Interviewer: The target is a transferase from Actinomycetes, possibly just one domain of it, and the binder is a 64-residue minibinder.

Target sequence: MALAAGLPSAPHRILVLRALGLGDLLTGIPALRALRRRFPRARLTLAAPERFHEMIALTHAVDELLPTPGLGPIDQAGASPCLAVNMHGRGPESIAYLAELHPKYLLSHSNSQFPAVDGPPWRSELHEVDRWCALLGSVGIDCEEDDLGIERPGGYPDRSGVVVIHPGAAYAARRWPADRFAEVARRLSEDGHEVVITGSGTERTLACQVATEAGLPESAVCAGTMGLGGLTALINDCKLLICGDTGVGHLATATGTPSVLLFGPTPPANWGPREASRHTALWVGDRGDPHGATPDAGLLLITVRRVLEAARARLEEMP

Starting design: MKPRQRVISVDRSELDKDDRQALNRAALELLEAAGIDLNGDVEIVSVFLGESGQLFVIYLEPVN

Predicted starting complex, target first:
């Protein structure tokens, strides 16, 4: 595919902005790798939160992490990038911050406040992977949309044989009730599976609640005991992940680990797994505010029985 | 054991058949009013507004 007119044919410095969450990083991997393949000699810098440094290294696409905790002025050292790629959003702020670096070319979705940015229109219906791949495709950079995979991070103990339940989510709208996660955990434990409960340090109280209500030992609570590398190794090694629509679900996609994922208010068409051979997406067909303060009504219609049926089906498929 | 299919309904002709969030909230209300325990051995199969204005909830529950 021929490159668009005006796009540098051999940029020596590329800056990508995606200063968001874990799921945003993981769904951006095919686009990052496409940039790496198309411009193998370029120095590719990713402006993203520093806590993702290990995951960014596992992409094998990024030369430098520029610590960027969120949207704001970009503190770059050295010369302006040749190519700046906005993988953060539709602007206007993300476009403005990148434009202040005076790149030779700014690749971003079109925005009427920036007439010099002539990228494709934003299409809200796209899956996140497809969105950023289509942005690159608009200028002749081919992506492989299935190129989401990461290797198991080294240096972590083997945890094969566990079922992981991750009850947390950033917003209440996406949190399936703790008592339902506990009932799923209890039933799977009664089936003979070793169940562990994961979460961030701030989610440790929730993880403990789920474990206690499920009758699991305190040792089953892994919340707040590992960083992203350890969590990724755990997800890679486990036989099943059960969680809501959260960044941890994208780890299962990236490692090829079987999963049962609970959707609502966001549909799986935007964020869900891209294939059904290992991943079951449960969703009752609603769409609502993913940042809402109370659990989504559609999410609440997903029952313990439905989740258990999906989980047991995945566990019976295991060799 | 095969689960038993159940159907419950309530007149909700004020609702928009295309507003999935409103239908789902109404379904939760109907299930609660009917005493259906979503933590138990039930599965919600479908929620829809019929042309008559009835909100239908179809669910599966275990046989004894």

How does the binder sit?

Designer: All the structures and outcomes here are computed predictions, not measurements. The binder's first helix lies against the target, with Asn24 and Leu28 resting on target Ala297 and Leu301, and Gln21 reaching the loop at Arg287. The binder loop from Leu38 to Val42 runs past target Asp179, Arg180, Arg187 and Thr303, then leads into the second strand.

Interviewer: What happens in the first round, with Asn39→Lys/Gly50→Ser?

Designer: Computed binding goes up, and this becomes the parent, the design that further replacements build on. Binder Asn39 hydrogen-bonds to target Asp179 and Arg180. Lysine lies along both, reaches Val304, forms a salt bridge with Asp179 and adds a backbone hydrogen bond to Arg187. Position 50, in the second strand, makes no lasting contact either way. The new charge pair is the likelier cause, though the replacements arrive together.

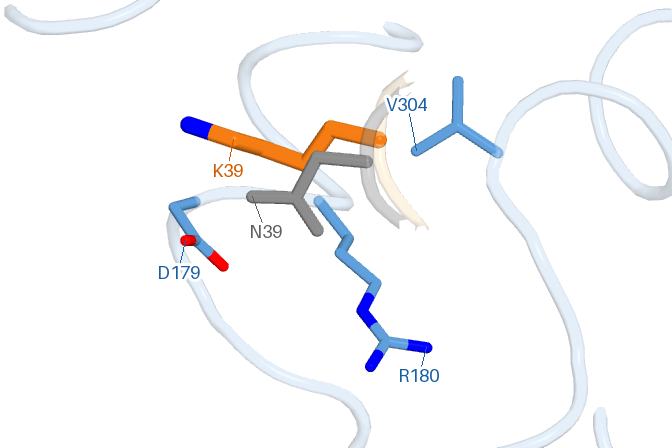
Asn39→Lys beside target Asp179, Arg180 and Val304, with the old side chain gray, the new one orange and target residues blue. Dashes in these pictures mark polar contacts in a single prediction; the text follows the consensus of the predictions, so the two can differ.

Interviewer: And Leu38→Ile/Gly40→Ser, in the same loop?

Designer: Computed binding goes down sharply, so the parent stays. Binder Leu38 rests against target Arg180 and Thr303 and shares a backbone hydrogen bond with Val304, while Gly40 grazes Arg187 and Arg305. The variant cannot be placed reliably. Isoleucine branches closer to the backbone and serine is less flexible than glycine, so either might distort the loop.

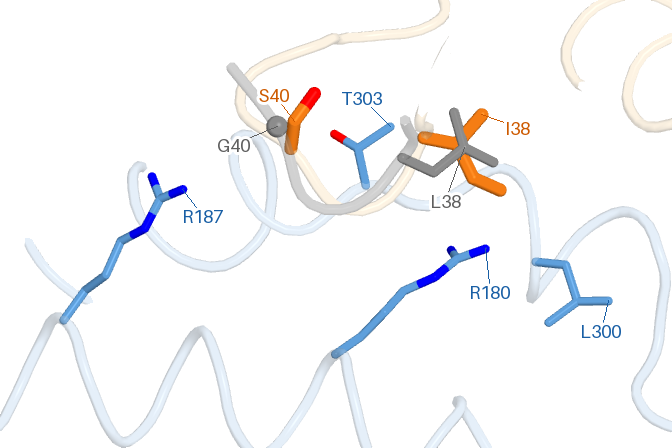
Leu38→Ile/Gly40→Ser laid onto the parent's pose, with target Arg180, Arg187, Leu300 and Thr303.

Interviewer: What about Pro3→Met/Ala34→Glu?

Designer: Computed binding goes up a lot, and both carry forward. In the parent, Pro3 of the first strand only brushes target Arg305, whereas methionine settles against it, plausibly along arginine's hydrocarbon stem. Helix position 34 has no persistent contact before or after, although its contribution cannot be separated out.

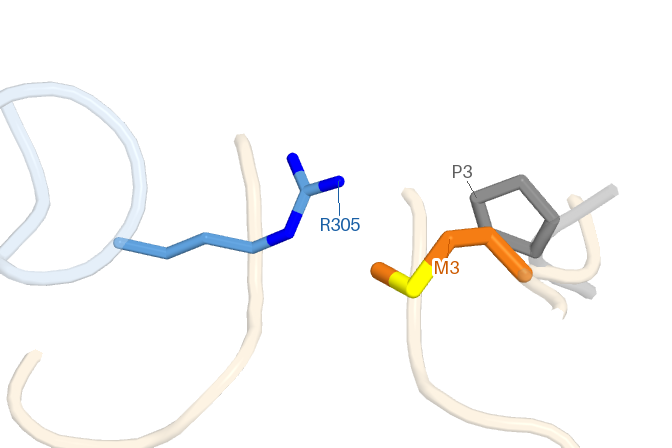
Pro3→Met next to target Arg305.

Interviewer: How does Met3→Lys/Lys39→Asn fare?

Designer: It sends computed binding far down, and is set aside. Binder Lys3 still touches target Arg305 and gains a salt bridge to Glu309, but it puts two positive charges side by side. Asn39 trades the Asp179 salt bridge for its original hydrogen bonds. Either could be costly.

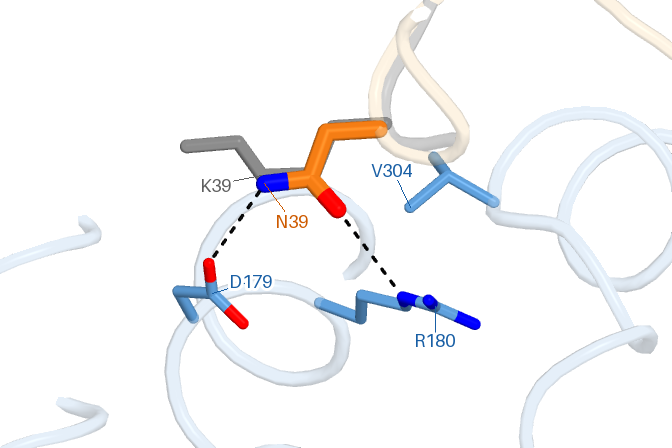
Lys39→Asn with target Asp179, Arg180 and Val304.

Interviewer: Next, Leu28→Lys/Leu38→Pro?

Designer: Computed binding goes down steeply, and neither is kept. Binder Leu28 normally nestles among target Ala297, Leu300 and Leu301, a greasy patch ill suited to a charge. Proline at 38 lacks the amide hydrogen a backbone uses to donate a hydrogen bond. The binder adopts a different pose, with neither position holding on to the target.

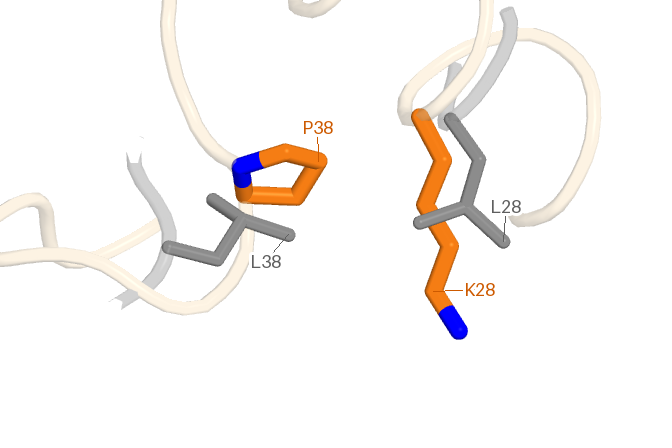
Leu28→Lys/Leu38→Pro with the old binder laid onto the new pose, and no target residue near enough to draw.

Interviewer: What does Gln21→Ala/Ile44→Leu do?

Designer: Computed binding goes down a long way, leaving the parent in place. Binder Gln21 lies against target Arg287 and Gly288, while the short alanine only skims Asp286 and Arg287. In the second strand, Ile44 touches Leu301 and Thr303, but leucine keeps only Leu301. Both positions seem to fit less closely.

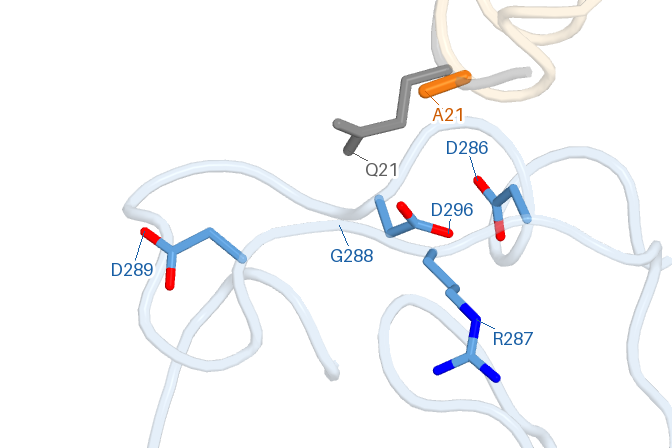
Gln21→Ala by target Asp286, Arg287, Gly288 and Asp296.

Interviewer: And Glu32→Asp/Lys39→Asn?

Designer: Here computed binding goes down, and the parent stands. Helix position 32 stays clear of the target with either acid, while Asn39 again gives up the salt bridge to target Asp179. That supports lysine at 39. The larger drop in round four suggests that Lys3 carries a cost of its own.

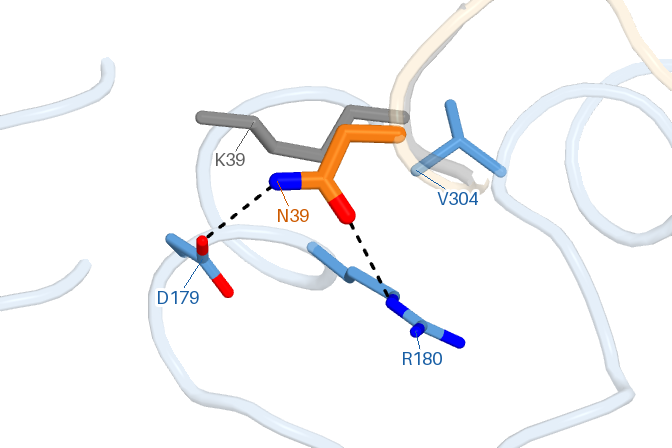
Lys39→Asn near target Asp179, Arg180 and Val304.

Interviewer: What comes of Leu38→Ile/Gly40→Gln?

Designer: Computed binding goes down heavily, so the pair is dropped. As in round two, no dependable pose emerges to preserve Leu38's hold on target Arg180, Thr303 and Val304. Both variants introduce isoleucine and remove glycine, so I cannot say which matters more.

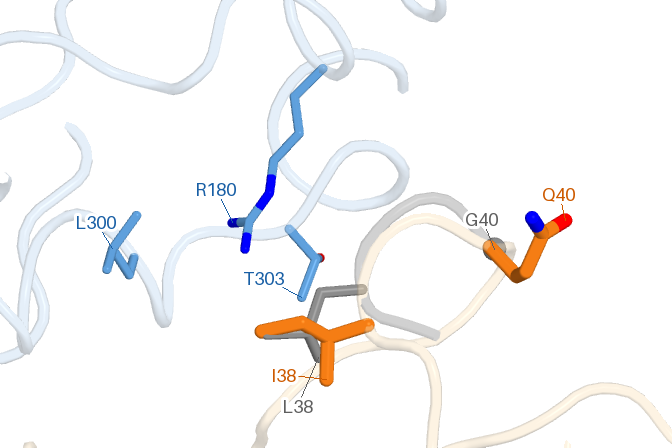
Leu38→Ile/Gly40→Gln with target Arg180, Leu300 and Thr303.

Interviewer: How about Asp41→Tyr/Ile44→Val?

Designer: Down goes computed binding, by a wide margin, and the parent remains. Binder Asp41 forms a salt bridge with target Arg187, which a bulky, neutral tyrosine cannot supply. Valine shortens the side chain facing Leu301 and Thr303. The variant's placement is uncertain, so these explanations rest on the parent's contacts.

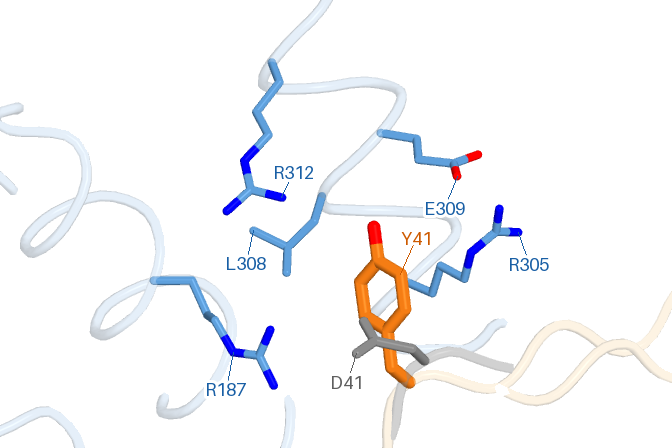
Asp41→Tyr among target Arg187, Arg305, Leu308 and Glu309.

Interviewer: And Leu28→Ala/Glu43→Asp?

Designer: Computed binding goes down substantially, and nothing carries forward. Binder Ala28 scarcely reaches target Leu301 and loses Ala297 and Leu300, while Gln21 slips off Arg287 and Gly288. In the second strand, Asp43 swaps an awkward closeness to Glu309 for a salt bridge with Arg305. That looks helpful, but apparently cannot offset the loosened helix.

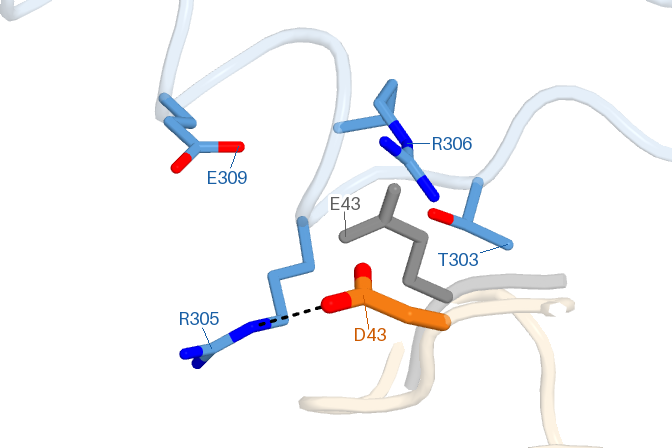
Glu43→Asp beside target Thr303, Arg305, Arg306 and Glu309.

Interviewer: What follows from Lys39→Ile/Asp41→Leu?

Designer: Computed binding goes far down, so we keep the parent. Binder Ile39 leans on target Asp179 and Arg180, and Leu41 makes glancing contact with Arg187, Arg305 and Leu308, but both salt bridges vanish. Gln21 also loses its contacts, and Leu38 leaves Thr303. Greasy side chains seem poor substitutes on this charged surface.

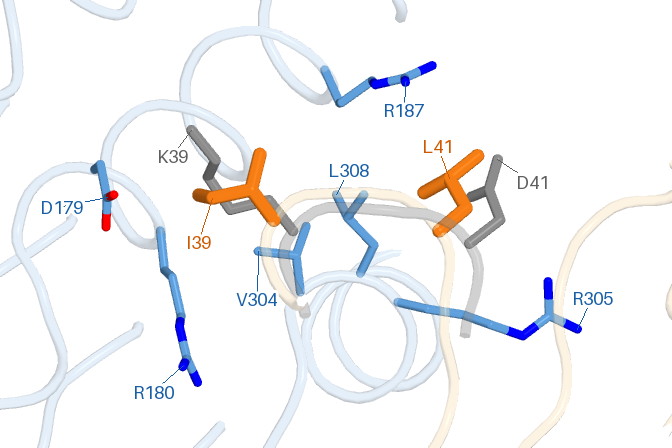
Lys39→Ile/Asp41→Leu with target Asp179, Arg180, Arg187 and Arg305.

Interviewer: Now Gln21→Met/Glu43→Arg?

Designer: Computed binding goes down sharply, and the parent is unchanged. Binder Met21 only grazes target Arg287, Gly288 and Ala297, and lacks glutamine's hydrogen-bonding amide. Arg43 gains a salt bridge with Glu309 but sits near Arg306, exchanging one likely repulsion for another.

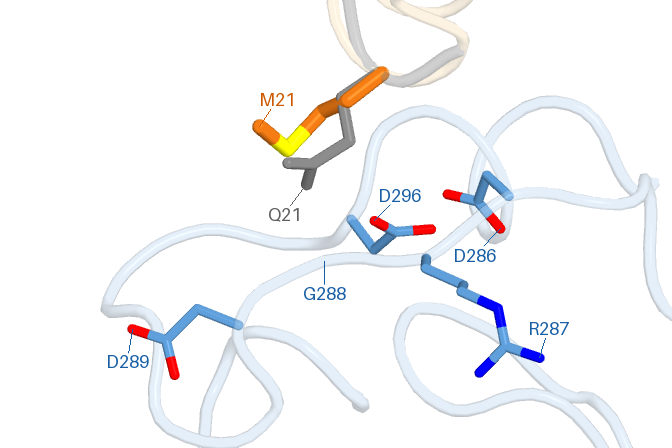
Gln21→Met by target Asp286, Arg287, Gly288 and Asp296.

Interviewer: What about Phe56→Val alone?

Designer: Computed binding goes up, making this the new parent. Position 56 is in the binder's third strand, and neither side chain keeps contact with the target, so the contacts don't explain the gain. Valine suits strands and might influence the fold, but that is conjecture.

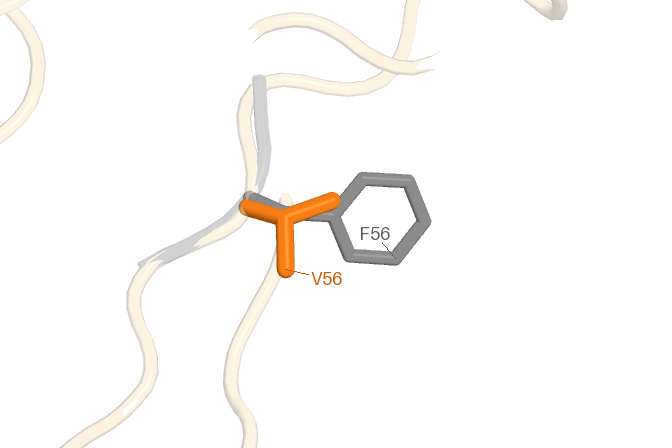
Phe56→Val, with no target residue close enough to draw.

Interviewer: And Val42→Ala/Glu43→Tyr?

Designer: Computed binding goes down a great deal, and both are discarded. Binder Ala42 retains the backbone hydrogen bond to target Thr303, and Tyr43 spreads over Arg305, Arg306 and Glu309, removing the meeting of two acids. These contacts don't account for the loss. Perhaps valine helps support the loop.

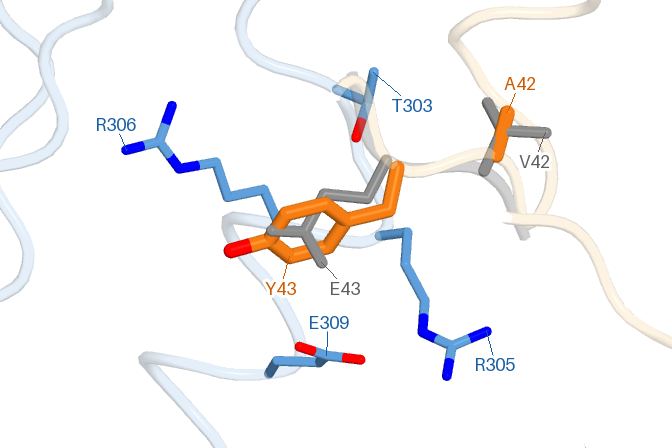
Val42→Ala/Glu43→Tyr with target Thr303, Arg305, Arg306 and Glu309.

Interviewer: What does Asp41→Thr do?

Designer: Computed binding goes down steeply, so aspartate stays. Binder Thr41 loses the salt bridge to target Arg187 and just brushes Arg305. This lone replacement isolates the position, and since the tyrosine and leucine variants also fall, the negative charge probably matters.

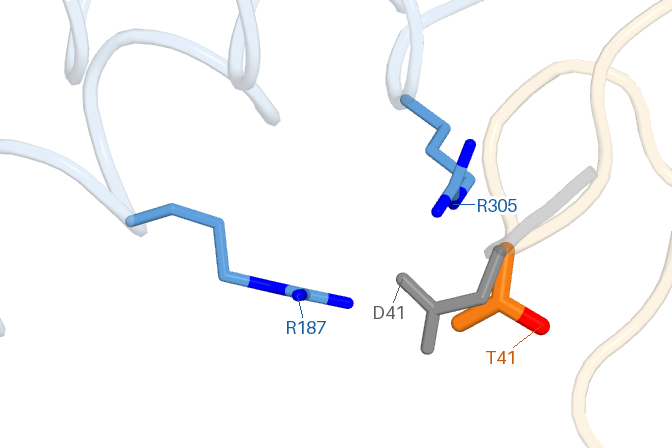
Asp41→Thr near target Arg187 and Arg305.

Interviewer: Which design comes out best?

Designer: The round thirteen design, carrying Pro3→Met/Ala34→Glu/Asn39→Lys/Gly50→Ser/Phe56→Val. Its computed binding is far above the start's, and its interface is predicted with confidence.

Final design: MKMRQRVISVDRSELDKDDRQALNRAALELLEAEGIDLKGDVEIVSVFLSESGQLVVIYLEPVN

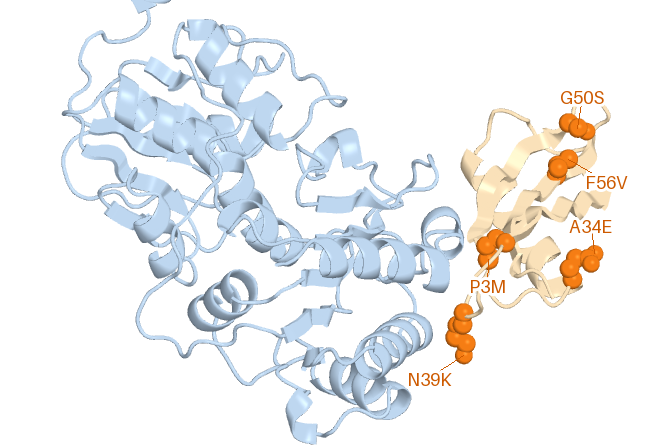
The final complex, with the target pale blue, the binder pale orange and side chains that differ from the start as orange spheres.

Interviewer: So what does this target want from a binder?

Designer: The predictions favor matched charges in the binder's loop: aspartate at 41 for target Arg187, and lysine at 39 for Asp179. They favor hydrophobic side chains of the right shape, with Leu28 on the Ala297, Leu300 and Leu301 patch, Ile44 against Leu301 and Thr303, and Met3 along Arg305. Binder position 21 appears to want glutamine, which in the final model hydrogen-bonds to target Asp286, Asp296 and the Arg287 backbone. They also favor keeping Leu38, Gly40 and Val42, in the stretch whose backbone bonds to target Thr303 and Val304. Most of this evidence comes from paired replacements, with Asp41 the firmest case at the interface.

The predictions argue against neutralizing the loop's charges, shrinking or charging Leu28, and placing positive side chains beside target Arg305 or Arg306. A new salt bridge is no guarantee of better computed binding when the fit suffers elsewhere.